The target is an acetyltransferase from Sulfurimonas.

Target sequence: MYTKNMALNYIKMVQESSAHKVFAVCDIKTDFHIGNVSLQNISPKNRSAELAIVIGERNFIGKGIGKEAGKLLIEYGFKKLNLHRIYCGTSQYNIAMQKLALNLKMKQEGIGIDAMMKNNKFIDIYRYAIINKDTMSENNI

Starting nanobody, numbered sequentially and not by an antibody scheme: DVQLQASGGGSVQAGGSLRLSCVASQNIFGDSFSGWYRQVPGSQRERVALIFLSYTDYAGSVEGRFTISRDNAKNSIYLQMNNLKPEDSAVYYCRAIKKNFYWGQGTQVTVSS

Structure prediction before any mutation:
């Protein structure tokens, strides 16, 4: 049953390998390329992958494009790739991505202390994950 | 290469129904955005309906009247068109959206008042 509604965008795969799937995010009416979303570090053994979202700020403000694209990619990972866990990390200073992770129903699971060098400073990386609700019962075997 | 074949068009009176089918030469609809567009002479093609995994999308002018569906075993997508109106008259095209865009040949829908 196809009951979930979309508003603004579609995704299309533009690069793939066993380790990553990269999608262009495009405007549903005009086909204009807005940005990219990807699953990286795909592990069939751990049934996990890292979510990355790169979408230009100009087309994002007030429109929910990142949330829509992230939802589409999470469903692809859970339904098509049979993933159990999707995670991401972002700078302690990237408030927009932190909010997006929470809006995607991800939970903060940790902090990578001094995990990235940026502008000659070591900064923390906040780490988030979402677990596939349809496969959570597999831990009860 | 993937080839798409659209069919099911025809003539019908307003209020009637038609079902369009699009068959792919290989399995493409299960993991890609795909759907239906339509074109009236002199205008650009416009989106009618798209499907991707559990997500569907409809143009406002057809929402509630048209239903897109997919049968992966038959490499097919469908468009059930109910309560047809004269303004729904157009050539309908199916499309699959992967790295390349794949288009079917058009099928004419004509709705008389």
């Amino acid at each position: 049953m196809y009951t979930k509604n979309m508003a603004l965008n579609y995704i299309k795969m533009v690069q793939e390998s066993s380790a990553h799937k990269v999608f262009a995010v495009c405007d549903i009416k005009t086909d204009f390329h807005i940005g990219n979303v990807s699953l990286q570090n795909i592990s069939p053994k751990n049934r996990s992958a890292e979510l990355a979202i790169v979408i230009g700020e100009r087309n994002f403000i007030g429109k929910g494009i990142g949330k829509e694209a992230g939802k589409l990619l999470i469903e692809y990972g859970f339904k098509k790739l049979n993933l159990h866990r999707i995670y991401c990390g972002t700078s302690q200073y990237n408030i927009a991505m932190q909010k997006l992770a929470l809006n995607l129903k991800m939970k903060q699971e940790g902090i990578g202390i001094d995990a990235m060098m940026k502008n000659n400073k070591f900064i923390d990386i906040y780490r988030y994950a979402i677990i596939n609700k349809d496969t959570m019962s597999e831990n009860n075997i | 290469d993937v080839q798409l074949q659209a069919s099911g068009g025809g003539s019908v009176q307003a209020g009637g129904s038609l079902r369009l089918s699009c068959v792919a030469s290989q399995n493409i609809f299960g993991d890609s955005f795909s759907g239906w567009y339509r074109q009236v002479p002199g205008s650009q093609r416009e989106r009618v309906a798209l499907i991707f995994l559990s997500y569907t999308d409809y143009a406002g002018s057809v929402e509630g009247r048209f239903t897109i569906s997919r049968d992966n075993a038959k490499n097919s997508i469908y468009l059930q068109m109910n309560n047809l109106k004269p303004e729904d008259s157009a050539v309908y095209y199916c499309r699959a959206i992967k790295k390349n865009f794949y288009w079917g040949q058009g099928t004419q829908v004509t709705v008389s008042s």

Every structure and verdict here is a computed prediction, and none is a laboratory measurement.

Flagging Leu53→Tyr/Thr56→Val: predicted to be looser than the starting nanobody, which serves as the template. In CDR2, Tyr53 keeps leucine's contacts with target Glu75 and Tyr76 and reaches along that helix to Lys79 and Lys80. Val56 touches target Tyr2 but lacks threonine's backbone hydrogen bond to Lys4. The lost pairing may outweigh the added packing, though the mutations are not tested separately.

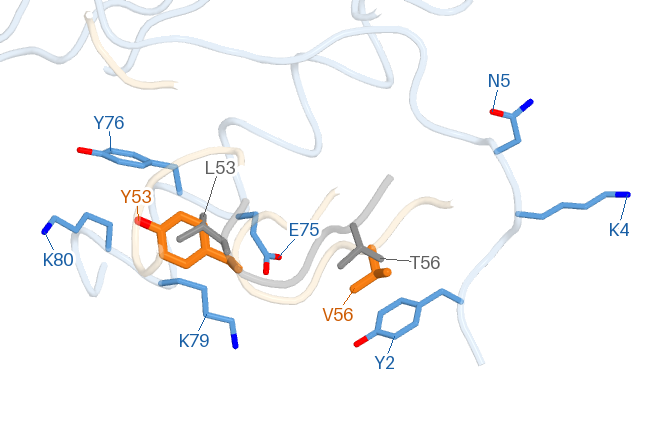
Leu53→Tyr/Thr56→Val, with old side chains gray, new ones orange, and target residues including Tyr2, Lys4, Glu75 and Tyr76 blue. The close-ups each come from a single predicted structure, whose polar contacts are dashed; some don't hold up in repeat predictions, and the text doesn't count them.

Against the target, the Ser54→Asp/Lys99→Phe form is predicted to perform far worse than the template. Ser54 hydrogen-bonds to target Glu75, and Lys99 in CDR3 pairs its backbone with target Met13. The variant cannot be placed reliably, so there are no new contacts to explain the drop.

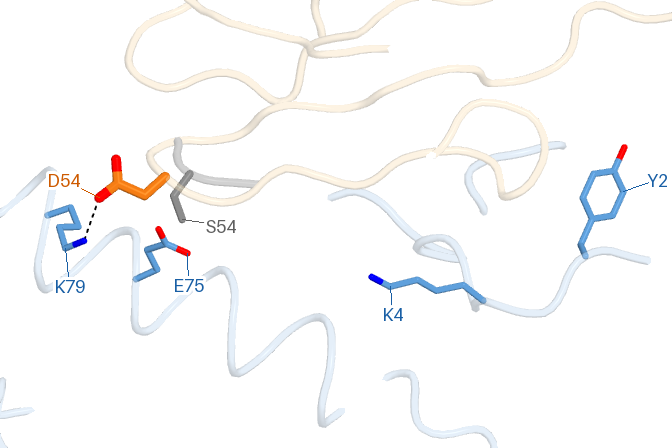
Ser54→Asp beside target Tyr2, Lys4, Glu75 and Lys79.

Entry for the Phe52→Ser/Lys99→Arg variant. Predicted verdict: greatly impaired binder. The template's Phe52, in CDR2, rests on a hydrophobic patch formed by target Ile11, Leu72 and Tyr76. A small, polar serine would probably leave it uncovered, but no dependable pose emerges and Arg99 may contribute.

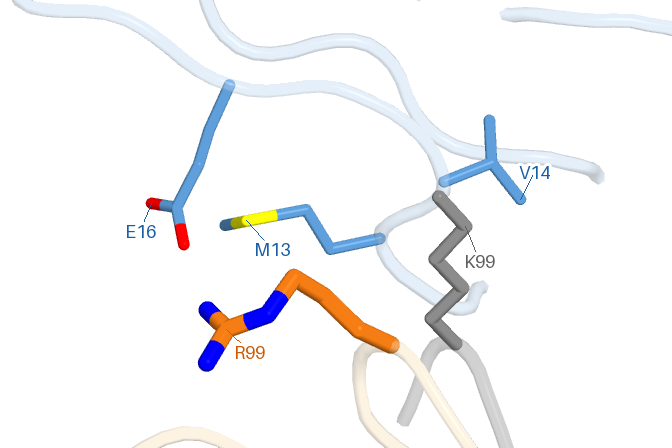
Lys99→Arg overlaid on the template's pose, near target Met13, Val14 and Glu16.

Flagging Phe33→Met/Phe101→Tyr: expected to be much looser than the template. In CDR1, Met33 retains target Tyr10, Ile11 and Leu72 but loses Met6. In CDR3, Tyr101 keeps target Lys12 and adds packing and a hydrogen bond to Tyr10. The pose shifts, giving binder Lys98 and Lys99 new backbone hydrogen bonds. These gains may fail to replace the fit of a rigid ring at 33.

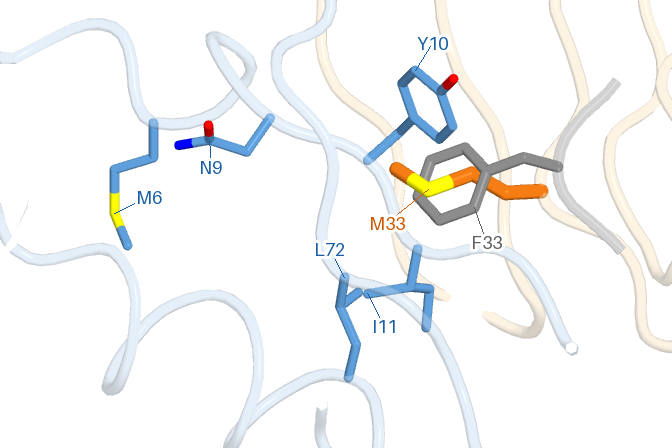
Phe33→Met among target Met6, Tyr10, Ile11 and Leu72.

Against the target, the Phe52→Leu/Lys98→Arg form performs far worse than the template in the prediction, and its placement is uncertain. Binder Lys98 only grazes target Lys12 and Met13, so suspicion falls more on position 52. Leucine is hydrophobic but may be too small to span target Ile11, Leu72 and Tyr76.

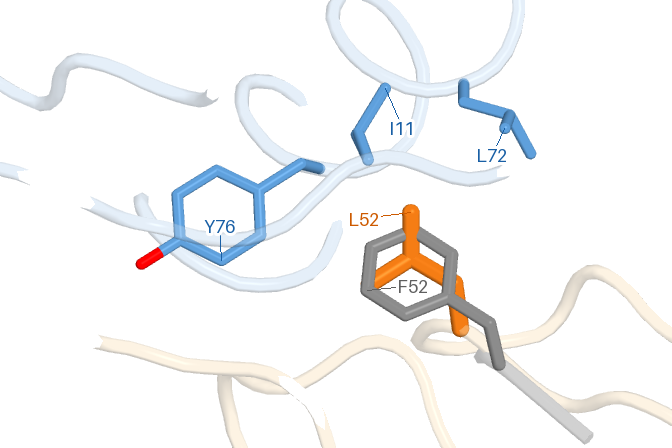
Phe52→Leu with target Ile11, Leu72 and Tyr76.

Entry for the Tyr55→Arg/Lys99→Phe variant. Predicted verdict: improved binder, and the new template. Arg55 gives up tyrosine's packing against target Lys4 and Met6, stays on Leu72, and replaces a hydrogen bond to Glu75 with a salt bridge. Phe99 keeps the backbone pairing with target Met13 and now lies along that strand through Glu16. Either mutation could supply the gain.

Nearby, binder Ser54 and Thr56 gain backbone pairing with target Thr3. Ser54 also loses its backbone bond to target Glu75 and gains a hydrogen bond to Lys79.

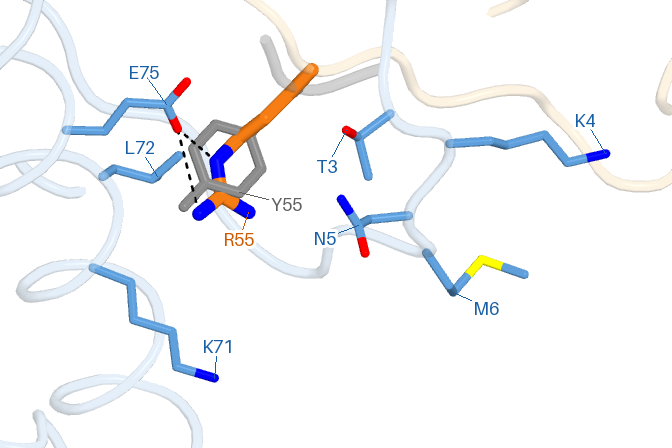
Tyr55→Arg near target Lys4, Met6, Leu72 and Glu75.

Flagging Gly30→Asp/Ser54→Asp: predicted to be tighter than the template, which it replaces. Where glycine has no lasting contact, Asp30 in CDR1 forms a salt bridge with target Lys80. Asp54 trades serine's hydrogen bonds to target Glu75 and Lys79 for a salt bridge with Lys79, keeping the Thr3 pairing. Matching both lysines plausibly helps, even though binder Arg55 now sits near the like-charged target Lys71. Asp54 and Phe99 fare badly together in the starting nanobody, so their value appears to depend on context, perhaps on Arg55 offsetting the charge of target Glu75.

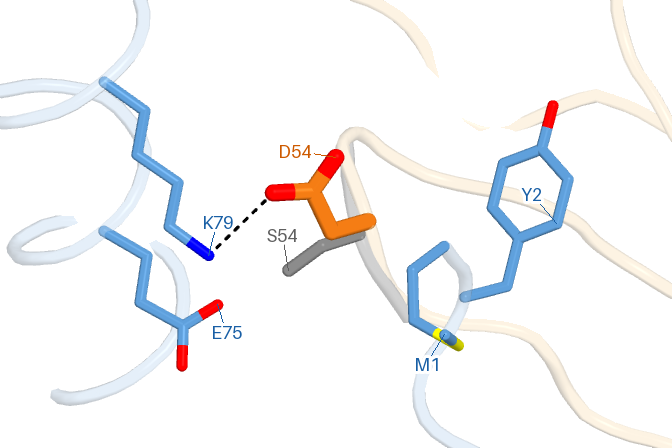
Ser54→Asp with target Met1, Tyr2, Glu75 and Lys79.

Against the target, the Ile51→Val/Thr56→Ser form is modelled on a par with the template, which is retained. Val51 in CDR2 touches target Met1 instead of Tyr2. Ser56 only brushes target Thr3 and Asn5, where threonine pairs with both backbones. These losses cost surprisingly little, and the contacts do not say why.

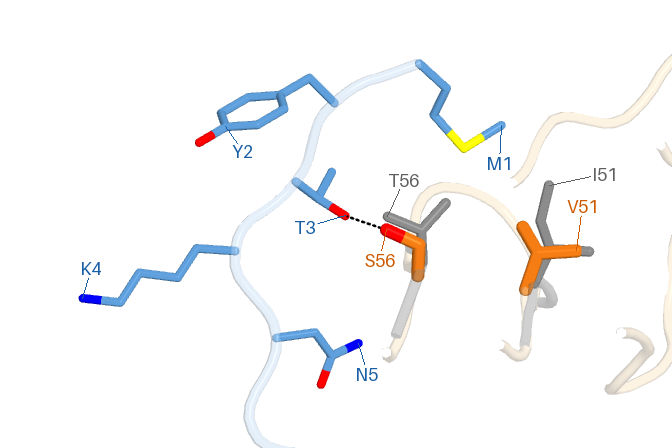
Ile51→Val/Thr56→Ser alongside target Met1 through Asn5.

Entry for the Phe33→Leu/Thr56→Ser variant. Computed verdict: severely impaired binder, with no trustworthy pose. Ser56 is tolerated in the previous variant, which points toward Leu33. The phenyl ring probably fits target Tyr10, Ile11 and Leu72 in a way a branched chain cannot.

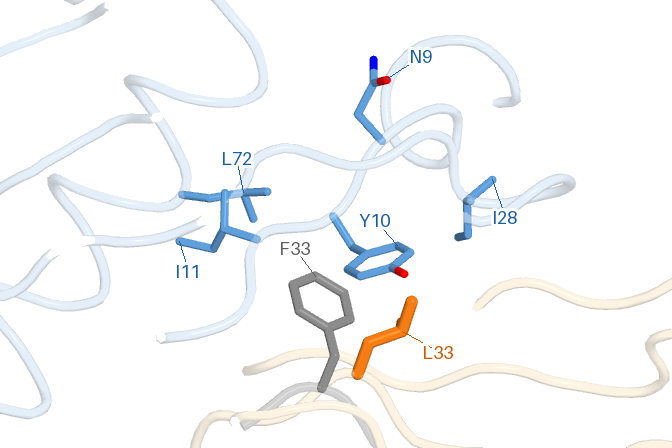
Phe33→Leu near target Tyr10, Ile11, Ile28 and Leu72.

Flagging Phe33→Trp/Leu53→Asp: predicted to be far looser than the template. The binding geometry is unresolved. Tryptophan may overfill the site that Phe33 occupies, while Asp53 would put a negative charge where leucine lies against target Glu75 and Tyr76. Either could be enough.

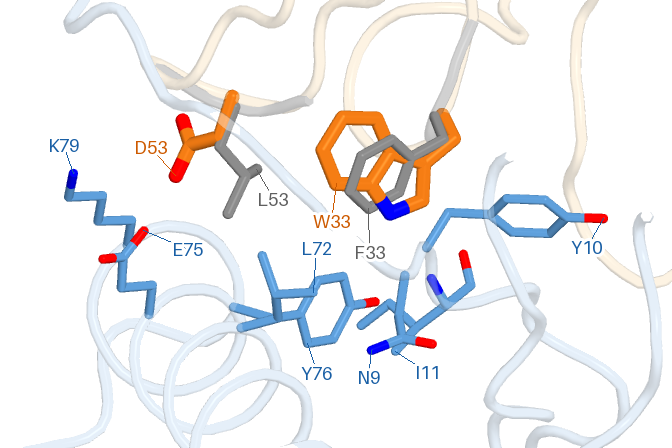
Phe33→Trp/Leu53→Asp overlaid on the template's pose, with target Tyr10, Ile11, Leu72, Glu75 and Tyr76.

Against the target, the Asp57→Leu/Ile97→Lys form is expected to perform much worse than the template. No convincing pose results. Leucine in CDR2 cannot reproduce the hydrogen bond from Asp57 to the backbone of target Ala7. In CDR3, Ile97 sits against target Tyr10 and Lys12, where another lysine could be repelled.

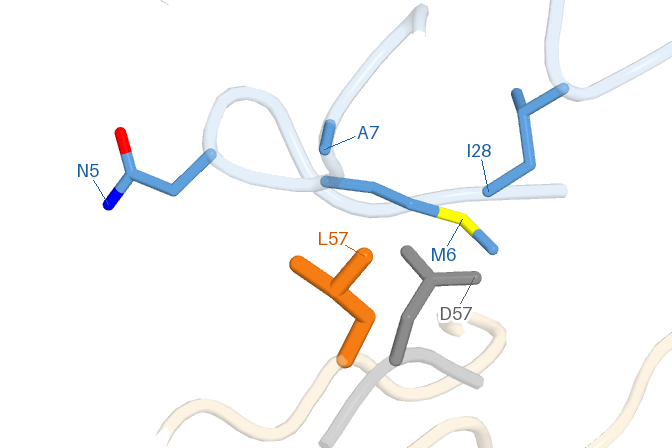
Asp57→Leu beside target Asn5, Met6, Ala7 and Ile28.

Entry for the Leu53→Tyr/Ile97→Leu variant. Predicted verdict: greatly impaired binder, lacking a reliable placement. Tyr53 again appears in a losing pair and may suit the helix around target Glu75 and Tyr76 poorly. Moving the branch point at 97 could also disturb packing against target Tyr10 and Lys12.

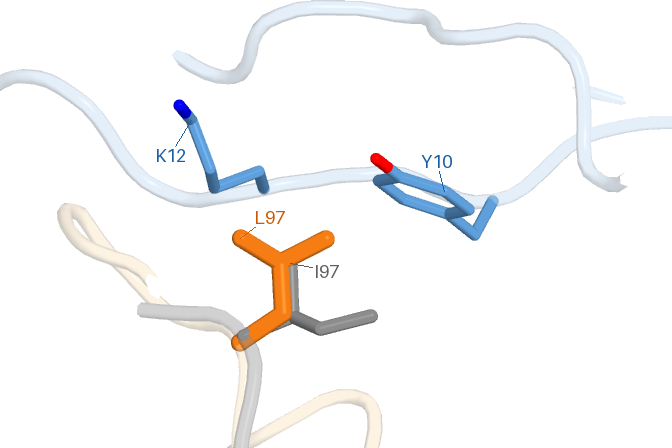
Ile97→Leu overlaid on the template's pose, next to target Tyr10 and Lys12.

Flagging Leu50→Ile/Ile51→Leu: modelled as much looser than the template. In CDR2, Ile50 nearly loses the contact that leucine makes with target Ile28, while Leu51 still reaches Tyr2. Binder Arg55 also stops packing against target Asn5. Side-chain shape seems to matter here, although these modest changes hardly explain so large a drop.

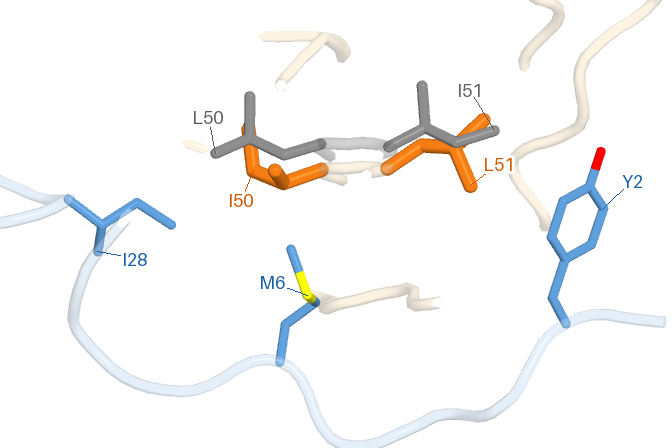
Leu50→Ile/Ile51→Leu with target Tyr2, Met6 and Ile28.

Against the target, the Arg55→Asp/Phe99→Gly form is predicted to perform far worse than the template, and it finds no settled pose. Asp55 would turn the salt bridge with target Glu75 into a likely repulsion. Gly99 removes the ring lying against target Met13, Val14 and Glu16 and may also loosen CDR3.

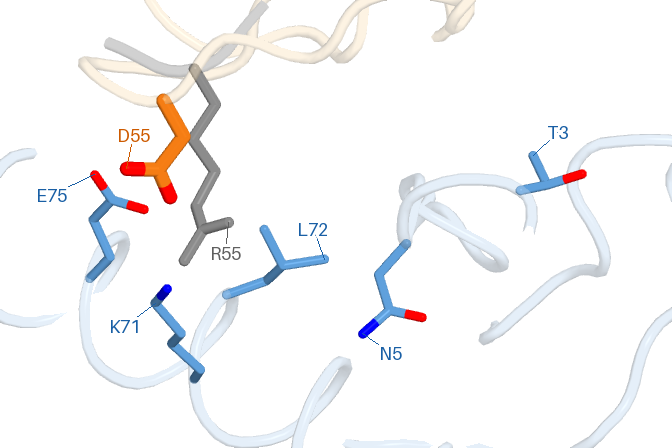
Arg55→Asp near target Asn5, Lys71, Leu72 and Glu75.

Entry for the Phe33→Leu/Ile97→Glu variant. Computed verdict: severely impaired binder, again with uncertain placement. Glu97 could in principle pair with target Lys12, but it would bring charge to the spot where isoleucine packs against Tyr10. With the ring at 33 also gone, its own effect is unknown.

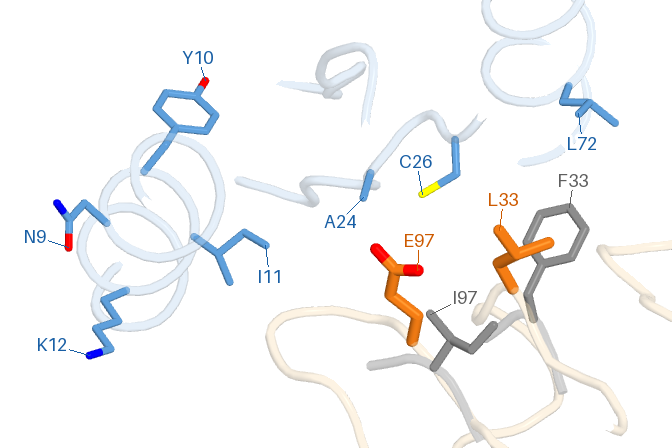
Phe33→Leu/Ile97→Glu among target Tyr10, Ile11, Lys12 and Leu72.

Flagging Leu53→Ile/Ile97→Met: expected to be tighter than the template, and carried forward. Ile53 keeps target Glu75 and Tyr76 and adds Lys79 and Lys80, while Met97 retains Tyr10 and Lys12. Tyr53 reaches the same helix residues in a losing variant, so fit may matter more than reach, though neither mutation is isolated. Elsewhere, binder Asp30 gains packing against target Lys80, and Phe99 gains contact with target Gln15 and a backbone hydrogen bond to Lys12. Binder Arg55 is no longer near target Lys71, and Phe101 loses target Asp31.

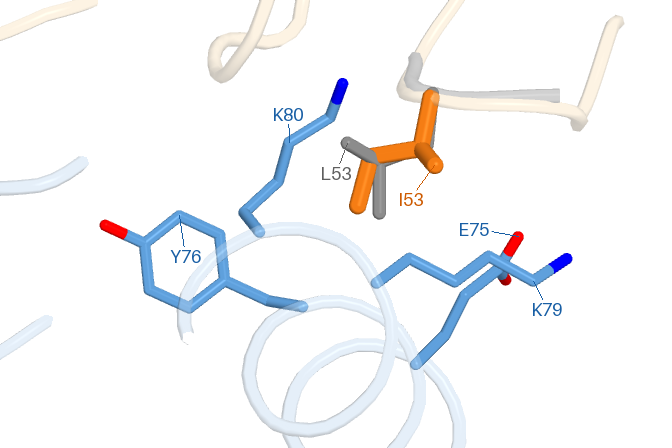
Leu53→Ile against target Glu75, Tyr76, Lys79 and Lys80.

Against the target, the Asp57→Leu/Phe99→Arg form is computed to perform far worse than the template. Leu57 still touches target Ala7 but loses the hydrogen bond. Arg99 keeps the pairing with target Met13 and bonds to the Val14 backbone, yet the ring's packing along that strand disappears. Binder Ile51 also loses target Tyr2, and Asp54 its pairing with target Thr3, suggesting that both loops are disturbed.

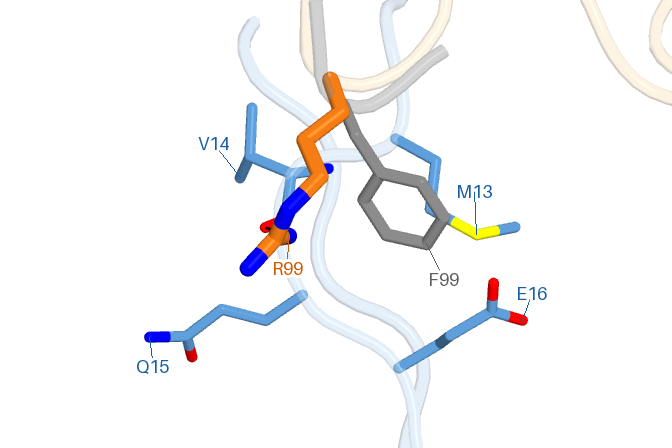
Phe99→Arg along target Met13, Val14, Gln15 and Glu16.

The best design carries Gly30→Asp/Leu53→Ile/Ser54→Asp/Tyr55→Arg/Ile97→Met/Lys99→Phe. It is predicted to bind far better than the starting nanobody, with a confidently modelled interface.

Final sequence: DVQLQASGGGSVQAGGSLRLSCVASQNIFDDSFSGWYRQVPGSQRERVALIFIDRTDYAGSVEGRFTISRDNAKNSIYLQMNNLKPEDSAVYYCRAMKFNFYWGQGTQVTVSS

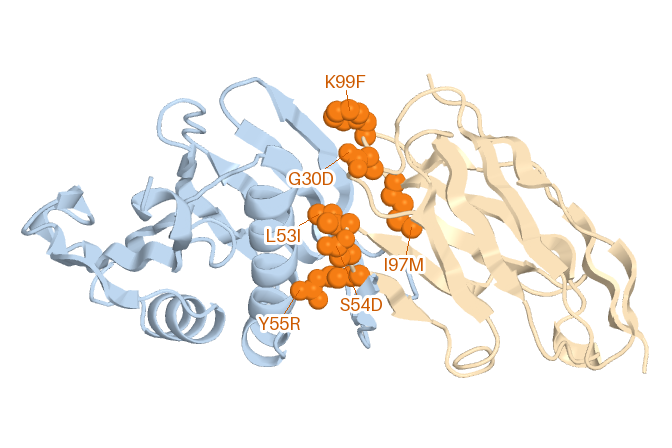
The whole final complex, with the target pale blue, the binder pale orange, and side chains that differ from the start as orange spheres.

The predictions favor a binder with phenylalanine at both 33 and 52, covering target Tyr10, Ile11, Leu72 and Tyr76. Around that core they favor well-fitted nonpolar side chains: Leu50 on target Ile28, Ile53 on the target helix, Met97 against target Tyr10 and Lys12, and Phe99 along the target strand from Met13 to Glu16.

They also favor charges that complement the helix, with binder Arg55, Asp54 and Asp30 meeting target Glu75, Lys79 and Lys80 respectively. Hydrogen bonds to the target backbone complete the interface, from binder Asp54 to Thr3, Asp57 to Ala7 and Phe99 to Met13. Binder positions 51 and 56 tolerate valine and serine together.

Changes to avoid are replacing either core phenylalanine, swapping the branching at 50 and 51, placing tyrosine at 53 or charge at 53 or 97, reversing the charge at 55, and giving up Asp57 or the ring at 99. All of these preferences are inferred from paired mutations, and a residue that fares poorly in one template may suit another.